The target is an ankyrin repeat protein from Leptospira interrogans.

Target sequence: MQDLLLKAISAEDELQIQELIAKGADPNQMIYVRSLKVPLWFSALPISFSGGVKFKSNALRALLSSGADLNALSNSGESAMETLLYYCKGDTRFEESAKALLDAGIDLNAHKEESSSILRSAVYAKTASVRKVSFLLQAGADVNLADKITGKLL

Starting minibinder: SYLSYEQFKQILLQIFPQLLTLMAAVKHKKPSKAALKRFESMLEYLEMLEEKLDKQAEEQEDDESDDEKEEVEDVKMAIKILKKIIRKQIKKQ

Every structure and binding effect described here is predicted by computation, not measured.

## Candidate 1

Q: Rank L22Y with I81Q against the starting design, the first parent. Which binds more strongly?

A: The parent, by a wide predicted margin. Its Ile81, on helix 3, rests against target Ser134, Leu137 and Gln138, while Leu22 has no lasting contact. The candidate cannot be placed reliably. A polar amide beside target Leu137 is a plausible cause, though the mutations are not separated.

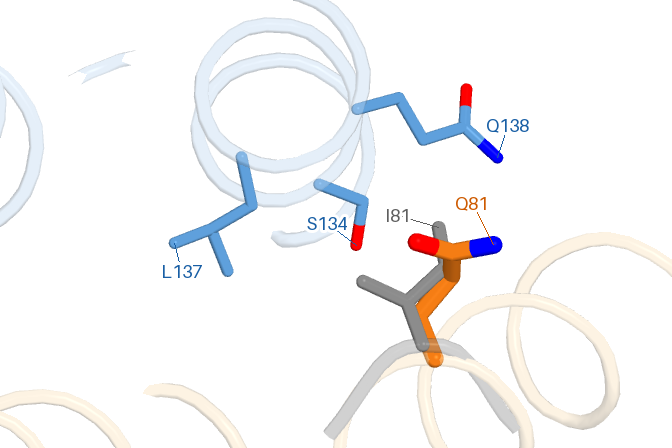
I81Q beside target Ser134, Leu137 and Gln138, with the old side chain gray, the new one orange and target residues blue. The close-ups each come from a single predicted structure, whose polar contacts are dashed; the text follows the consensus of the predictions, so the two can differ.

## Candidate 2

Q: Will the target be bound less tightly after K9H and T21I?

A: Yes, weaker binding is predicted, with no dependable pose. On the parent's helix 1, Lys9 lies against target Val130 and Thr21 has no steady partner. Histidine may be a poor substitute for lysine's flexible hydrocarbon stem, but either mutation could be responsible.

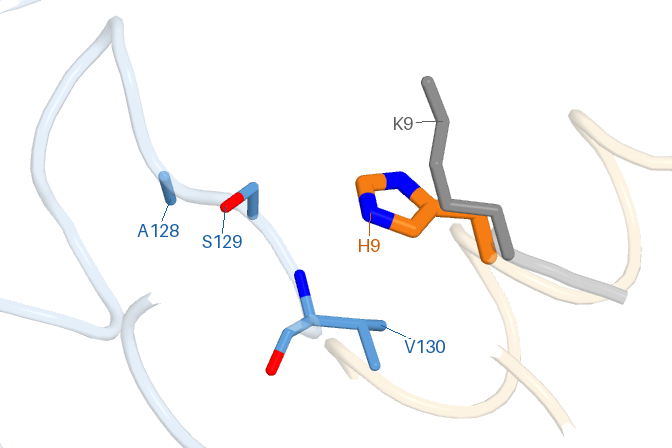
K9H near target Ala128, Ser129 and Val130.

## Candidate 3

Q: How would you characterise the impact of L12Q, L22H and I85T on the bound state?

A: The modelled bound state is destabilised, and its geometry becomes uncertain. In the parent, Leu12 meets target Val130 and Ile85 meets target Leu137, while Leu22 has no regular contact. Making two nonpolar contact residues more polar probably contributes.

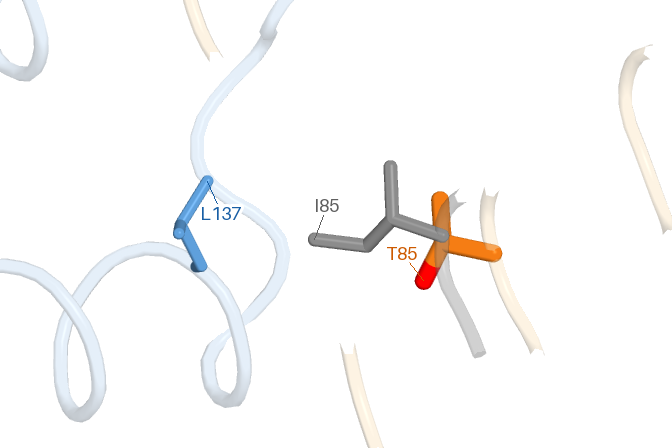
I85T near target Leu137, with the candidate laid onto the parent's pose.

## Candidate 4

Q: Which binds more strongly, the A24G candidate or the parent?

A: Neither; the predictions look equivalent, and the parent stays. Binder Ala24 only grazes target Ala146, and glycine keeps no steady contact, so the lost methyl group seems to contribute little.

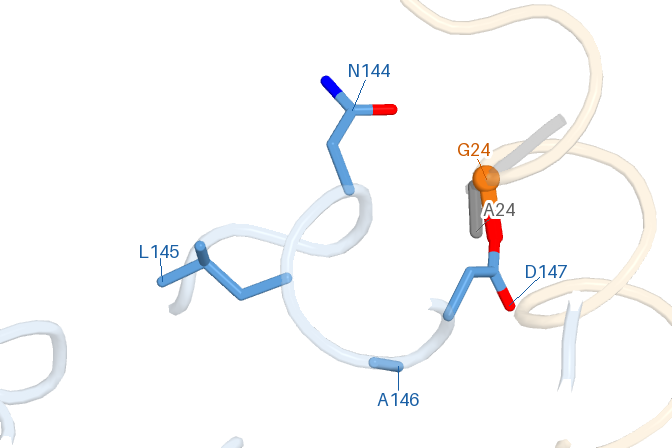
A24G near target Asn144 and Ala146.

## Candidate 5

Q: Will A25K loosen the hold on the target?

A: Yes, predicted binding is far weaker. Binder Ala25 has no consistent target contact, and the candidate has no reliable placement, so contacts do not explain the loss. A long, charged side chain may be hard to accommodate on this part of helix 1.

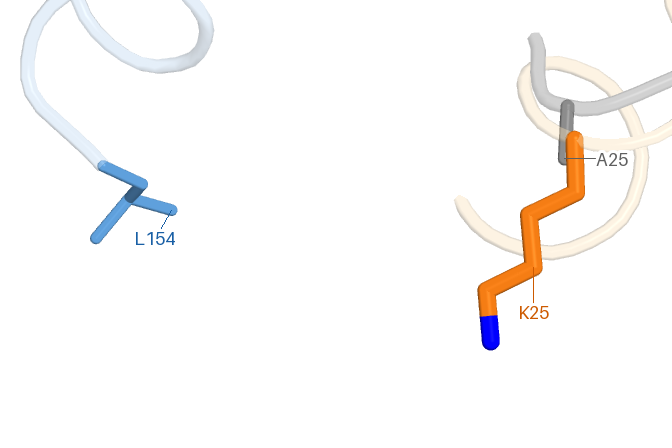
A25K near target Leu154.

## Candidate 6

Q: What does F16R do to the bound state?

A: It is greatly destabilised in the prediction. The parent's Phe16 sits among target Val123, Val130 and Val133, whereas no convincing pose emerges with arginine. These valines suit an aromatic ring and offer nothing to offset a buried charge, which likely explains the loss.

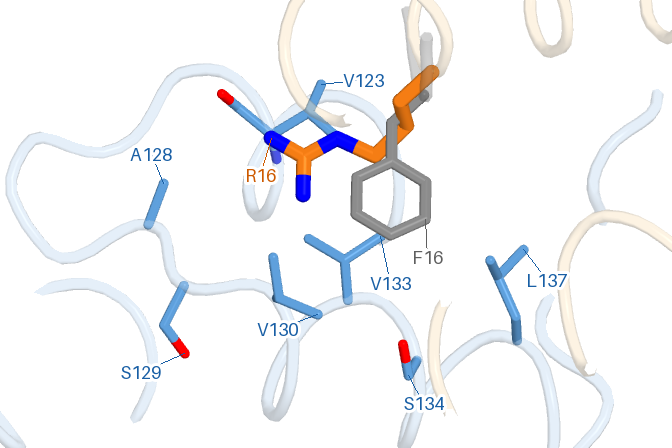
F16R overlaid on the parent's pose, near target Val123, Val130 and Val133.

## Candidate 7

Q: Rank I81L against the parent. Which binds more strongly?

A: The candidate is predicted to be far stronger and becomes the parent. Binder Leu81 touches the same target residues as isoleucine: Ser134, Leu137 and Gln138. The contacts alone therefore do not explain the gain. Leucine branches farther from the backbone, and may fit this surface or support helix 3 better.

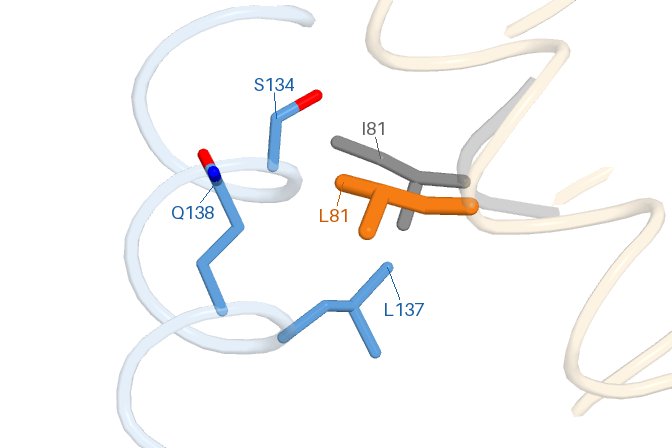
I81L beside target Ser134, Leu137 and Gln138.

## Candidate 8

Q: With Leu81 in the binder, will the target be bound less tightly after A24G?

A: No, about equally tightly in the prediction, so the mutation is not kept. Binder Ala24 now rests on target Ala146, while glycine only brushes that residue and target Asn144. Even this closer methyl contact appears dispensable.

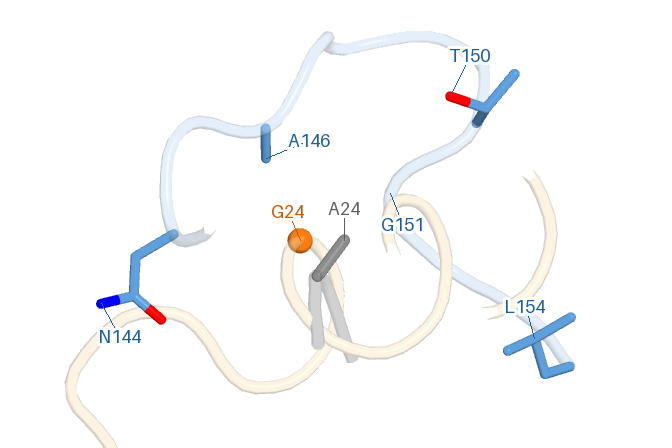
A24G near target Asn144, Ala146 and Leu154.

## Candidate 9

Q: How do L13N and P17V affect the bound state?

A: The computed bound state is severely destabilised, with no trustworthy pose. The parent's Leu13 contacts target Ser129, and its Pro17 contacts target Val123. Asparagine removes nonpolar surface, and replacing proline may reshape helix 1. Either could disturb the fit.

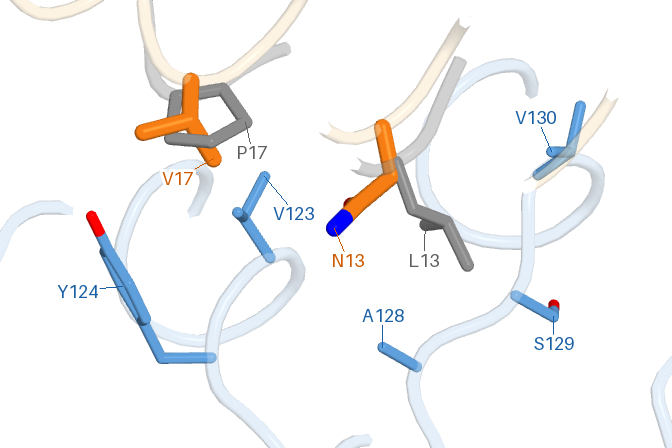
L13N and P17V laid onto the parent's pose, near target Val123, Tyr124 and Ser129.

## Candidate 10

Q: Which binds more strongly, the parent or a candidate with F8Y, K27H and K84R?

A: The parent is predicted to bind far more strongly. Binder positions 8 and 84 lack steady target contacts before and after, and loop position 27 skims target Asn144 with either side chain. The contacts leave this loss unexplained.

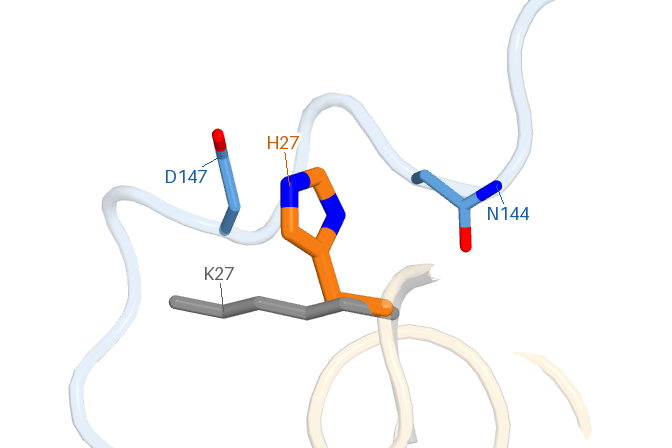
K27H near target Asn144 and Asp147.

## Candidate 11

Q: Will the target be held less tightly after A24G, E68Q and L82M?

A: No, tighter binding is predicted, and all three mutations pass into the new parent. Binder position 24 trades its contact with target Ala146 for a light touch on Asn144. Positions 68 and 82, on the binder's helix 3, still have no steady target partner.

Elsewhere, binder Phe16 gains contacts with target Leu119 and Leu137, suggesting a better seated hydrophobic face. Since A24G alone makes little difference, the helix 3 mutations or the combination may be responsible.

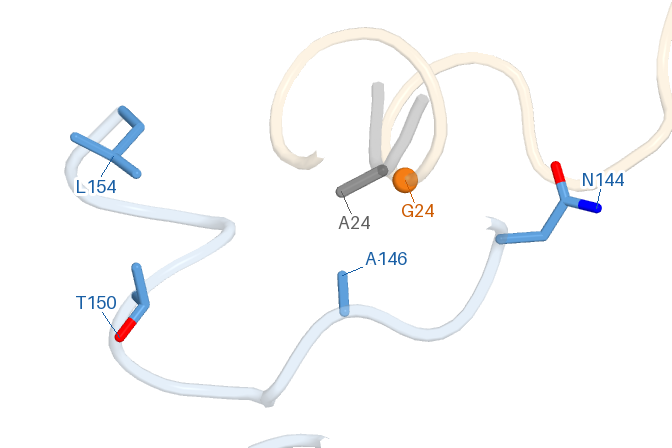
A24G near target Asn144, Ala146 and Thr150.

## Candidate 12

Q: How would you characterise the impact of M77Q on the bound state?

A: It is predicted to be destabilised. At binder position 77, both side chains make only glancing contact with target Ser134 and Gln138, so the contacts give no clear reason. Methionine's less polar side chain may suit this edge of the interface better.

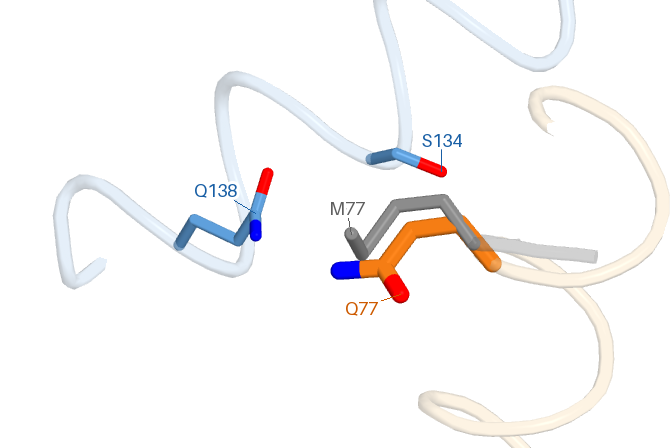
M77Q beside target Ser134 and Gln138.

## Candidate 13

Q: Rank K9I with L13F against the parent. Which binds more strongly?

A: The parent, and the predicted gap is large. Its Lys9 meets target Val130, and its Leu13 lies along target Ala128, Ser129 and Val130. The candidate finds no well-defined placement. Both replacements are hydrophobic, so side-chain shape or the lost charge may matter here.

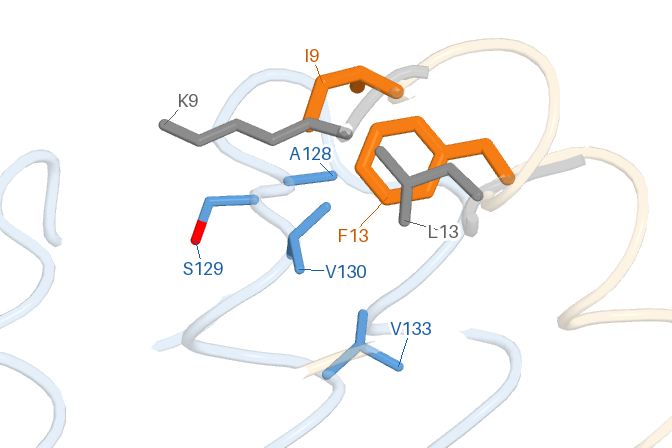
L13F and K9I near target Ala128, Ser129 and Val130.

## Candidate 14

Q: Will T21A, E70Q and K80R weaken binding?

A: No, computed binding is about the same, and the parent stays. Binder position 21 loses a hydrogen bond to target Arg120, and position 70 goes from a salt bridge with target Arg131 to a faint touch. Binder position 80 has no lasting contact either way. These polar links seem to add little, perhaps because water competes for them.

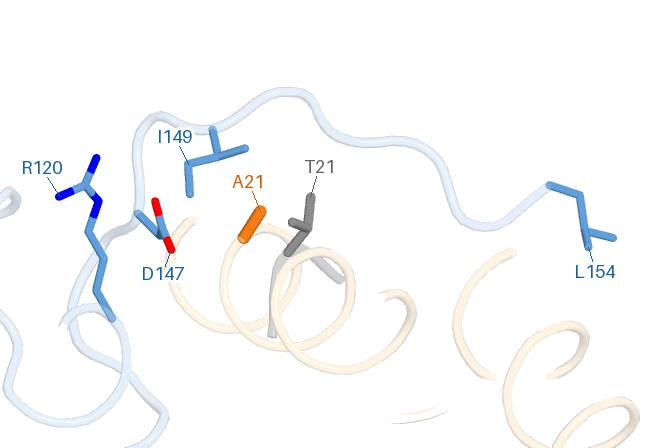
T21A near target Arg120 and Asp147.

## Candidate 15

Q: What happens to the bound state with L13F, L20F and M23I?

A: It is strongly destabilised in the model. Binder Phe13 keeps leucine's partners and adds target Val123 and Val133. Binder Phe20 keeps target Leu119 but exchanges Arg120 and Val143 for Val123 and Leu137. Binder Ile23 retains target Val143 and adds Asn144.

Meanwhile, binder Phe16 loses target Leu119 and Leu137, and binder Thr21 loses its hydrogen bond. Two new rings flanking Phe16 may crowd the helix face, though no mutation is isolated.

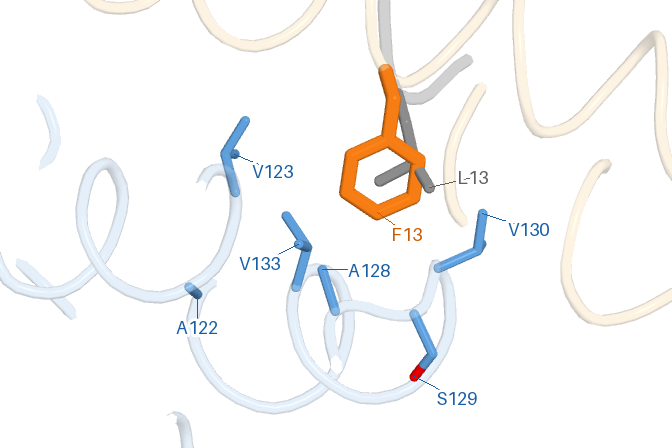
L13F among target Val123, Ala128, Ser129, Val130 and Val133.

## Candidate 16

Q: Which binds more strongly, the G24I candidate or the parent?

A: The parent is expected to be far stronger. Its Gly24 just reaches target Asn144, while the candidate's placement is unresolved. With both alanine and glycine tolerated, the likely problem is too little room for a bulky, branched side chain.

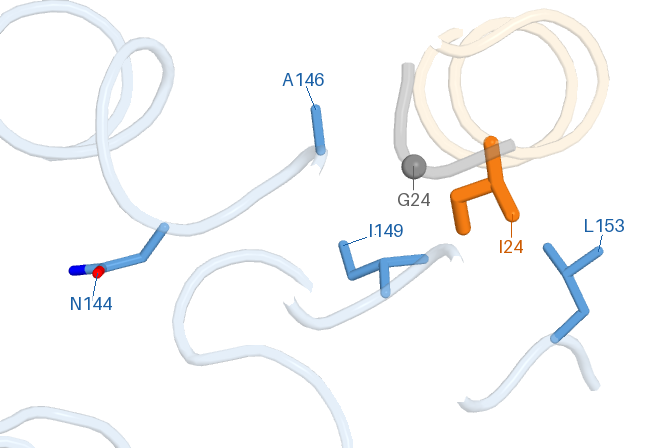
G24I near target Asn144, Ala146 and Ile149.

## Candidate 17

Q: Will the target be bound less tightly after L20F and P31M?

A: No, more tightly by prediction, and this candidate becomes the parent. Binder Leu20 contacts target Leu119, Arg120 and Val143, whereas Phe20 reaches a wholly nonpolar group: Leu119, Val123, Val133 and Leu137. Binder loop position 31 has no steady contact before or after.

Binder Met77 settles against target Gln138, binder Phe16 gives up target Leu119 and Leu137, and binder Thr21 loses its bond to target Arg120. The new ring plausibly fills the hydrophobic patch better, although P31M may contribute. L20F also appears in candidate 15, so the accompanying mutations seem to matter.

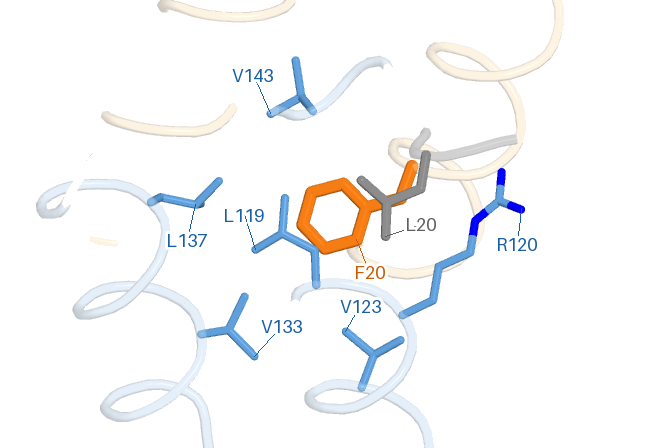
L20F among target Leu119, Val123, Val133 and Leu137.

## Candidate 18

Q: How do K27H and L53V affect the bound state?

A: The predicted bound state is essentially unaltered, and neither mutation is kept. Binder position 27 lies against target Asn144 as lysine or histidine, while position 53, on helix 2, has no regular target contact in either form. This hints that K27H alone may not explain candidate 10, although the parents differ.

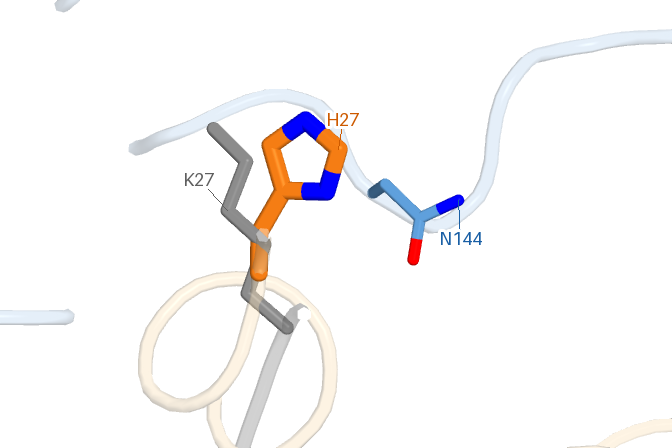
K27H beside target Asn144.

## What the target wants

The best design overall is candidate 17, which carries L20F, A24G, P31M, E68Q, I81L and L82M. It is predicted to bind far better than the start, with a confidently modelled interface.

Final sequence: SYLSYEQFKQILLQIFPQLFTLMGAVKHKKMSKAALKRFESMLEYLEMLEEKLDKQAEEQEDDESDDQKEEVEDVKMAIKLMKKIIRKQIKKQ

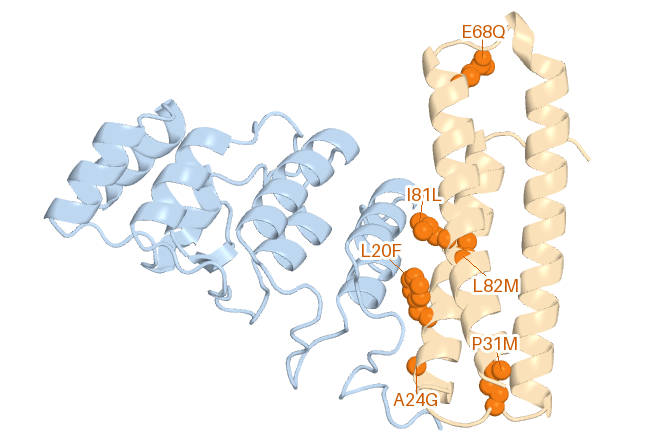
The final complex, with the target pale blue, the binder pale orange and side chains that differ from the start as orange spheres.

The predictions favor a hydrophobic face built from binder helices 1 and 3. On helix 1, Phe16 and Phe20 together cover target Leu119, Val123, Val133 and Leu137. Around them, binder Lys9, Leu12 and Leu13 meet target Val130, Pro17 meets target Val123, and Met23 meets target Val143.

On helix 3, leucine at position 81, against target Ser134, Leu137 and Gln138, gives the clearest predicted gain. Nonpolar Ile85 extends this face, and methionine is favored over glutamine at 77. Binder Glu70 and Asp74 meet target Arg131, although the Glu70 salt bridge appears dispensable.

The predictions favor glycine or alanine at binder position 24, and disfavor isoleucine there, arginine at 16 and lysine at 25. On less direct evidence from combined mutations, they also disfavor phenylalanine at 13 and polar replacements at 12, 13, 81 and 85.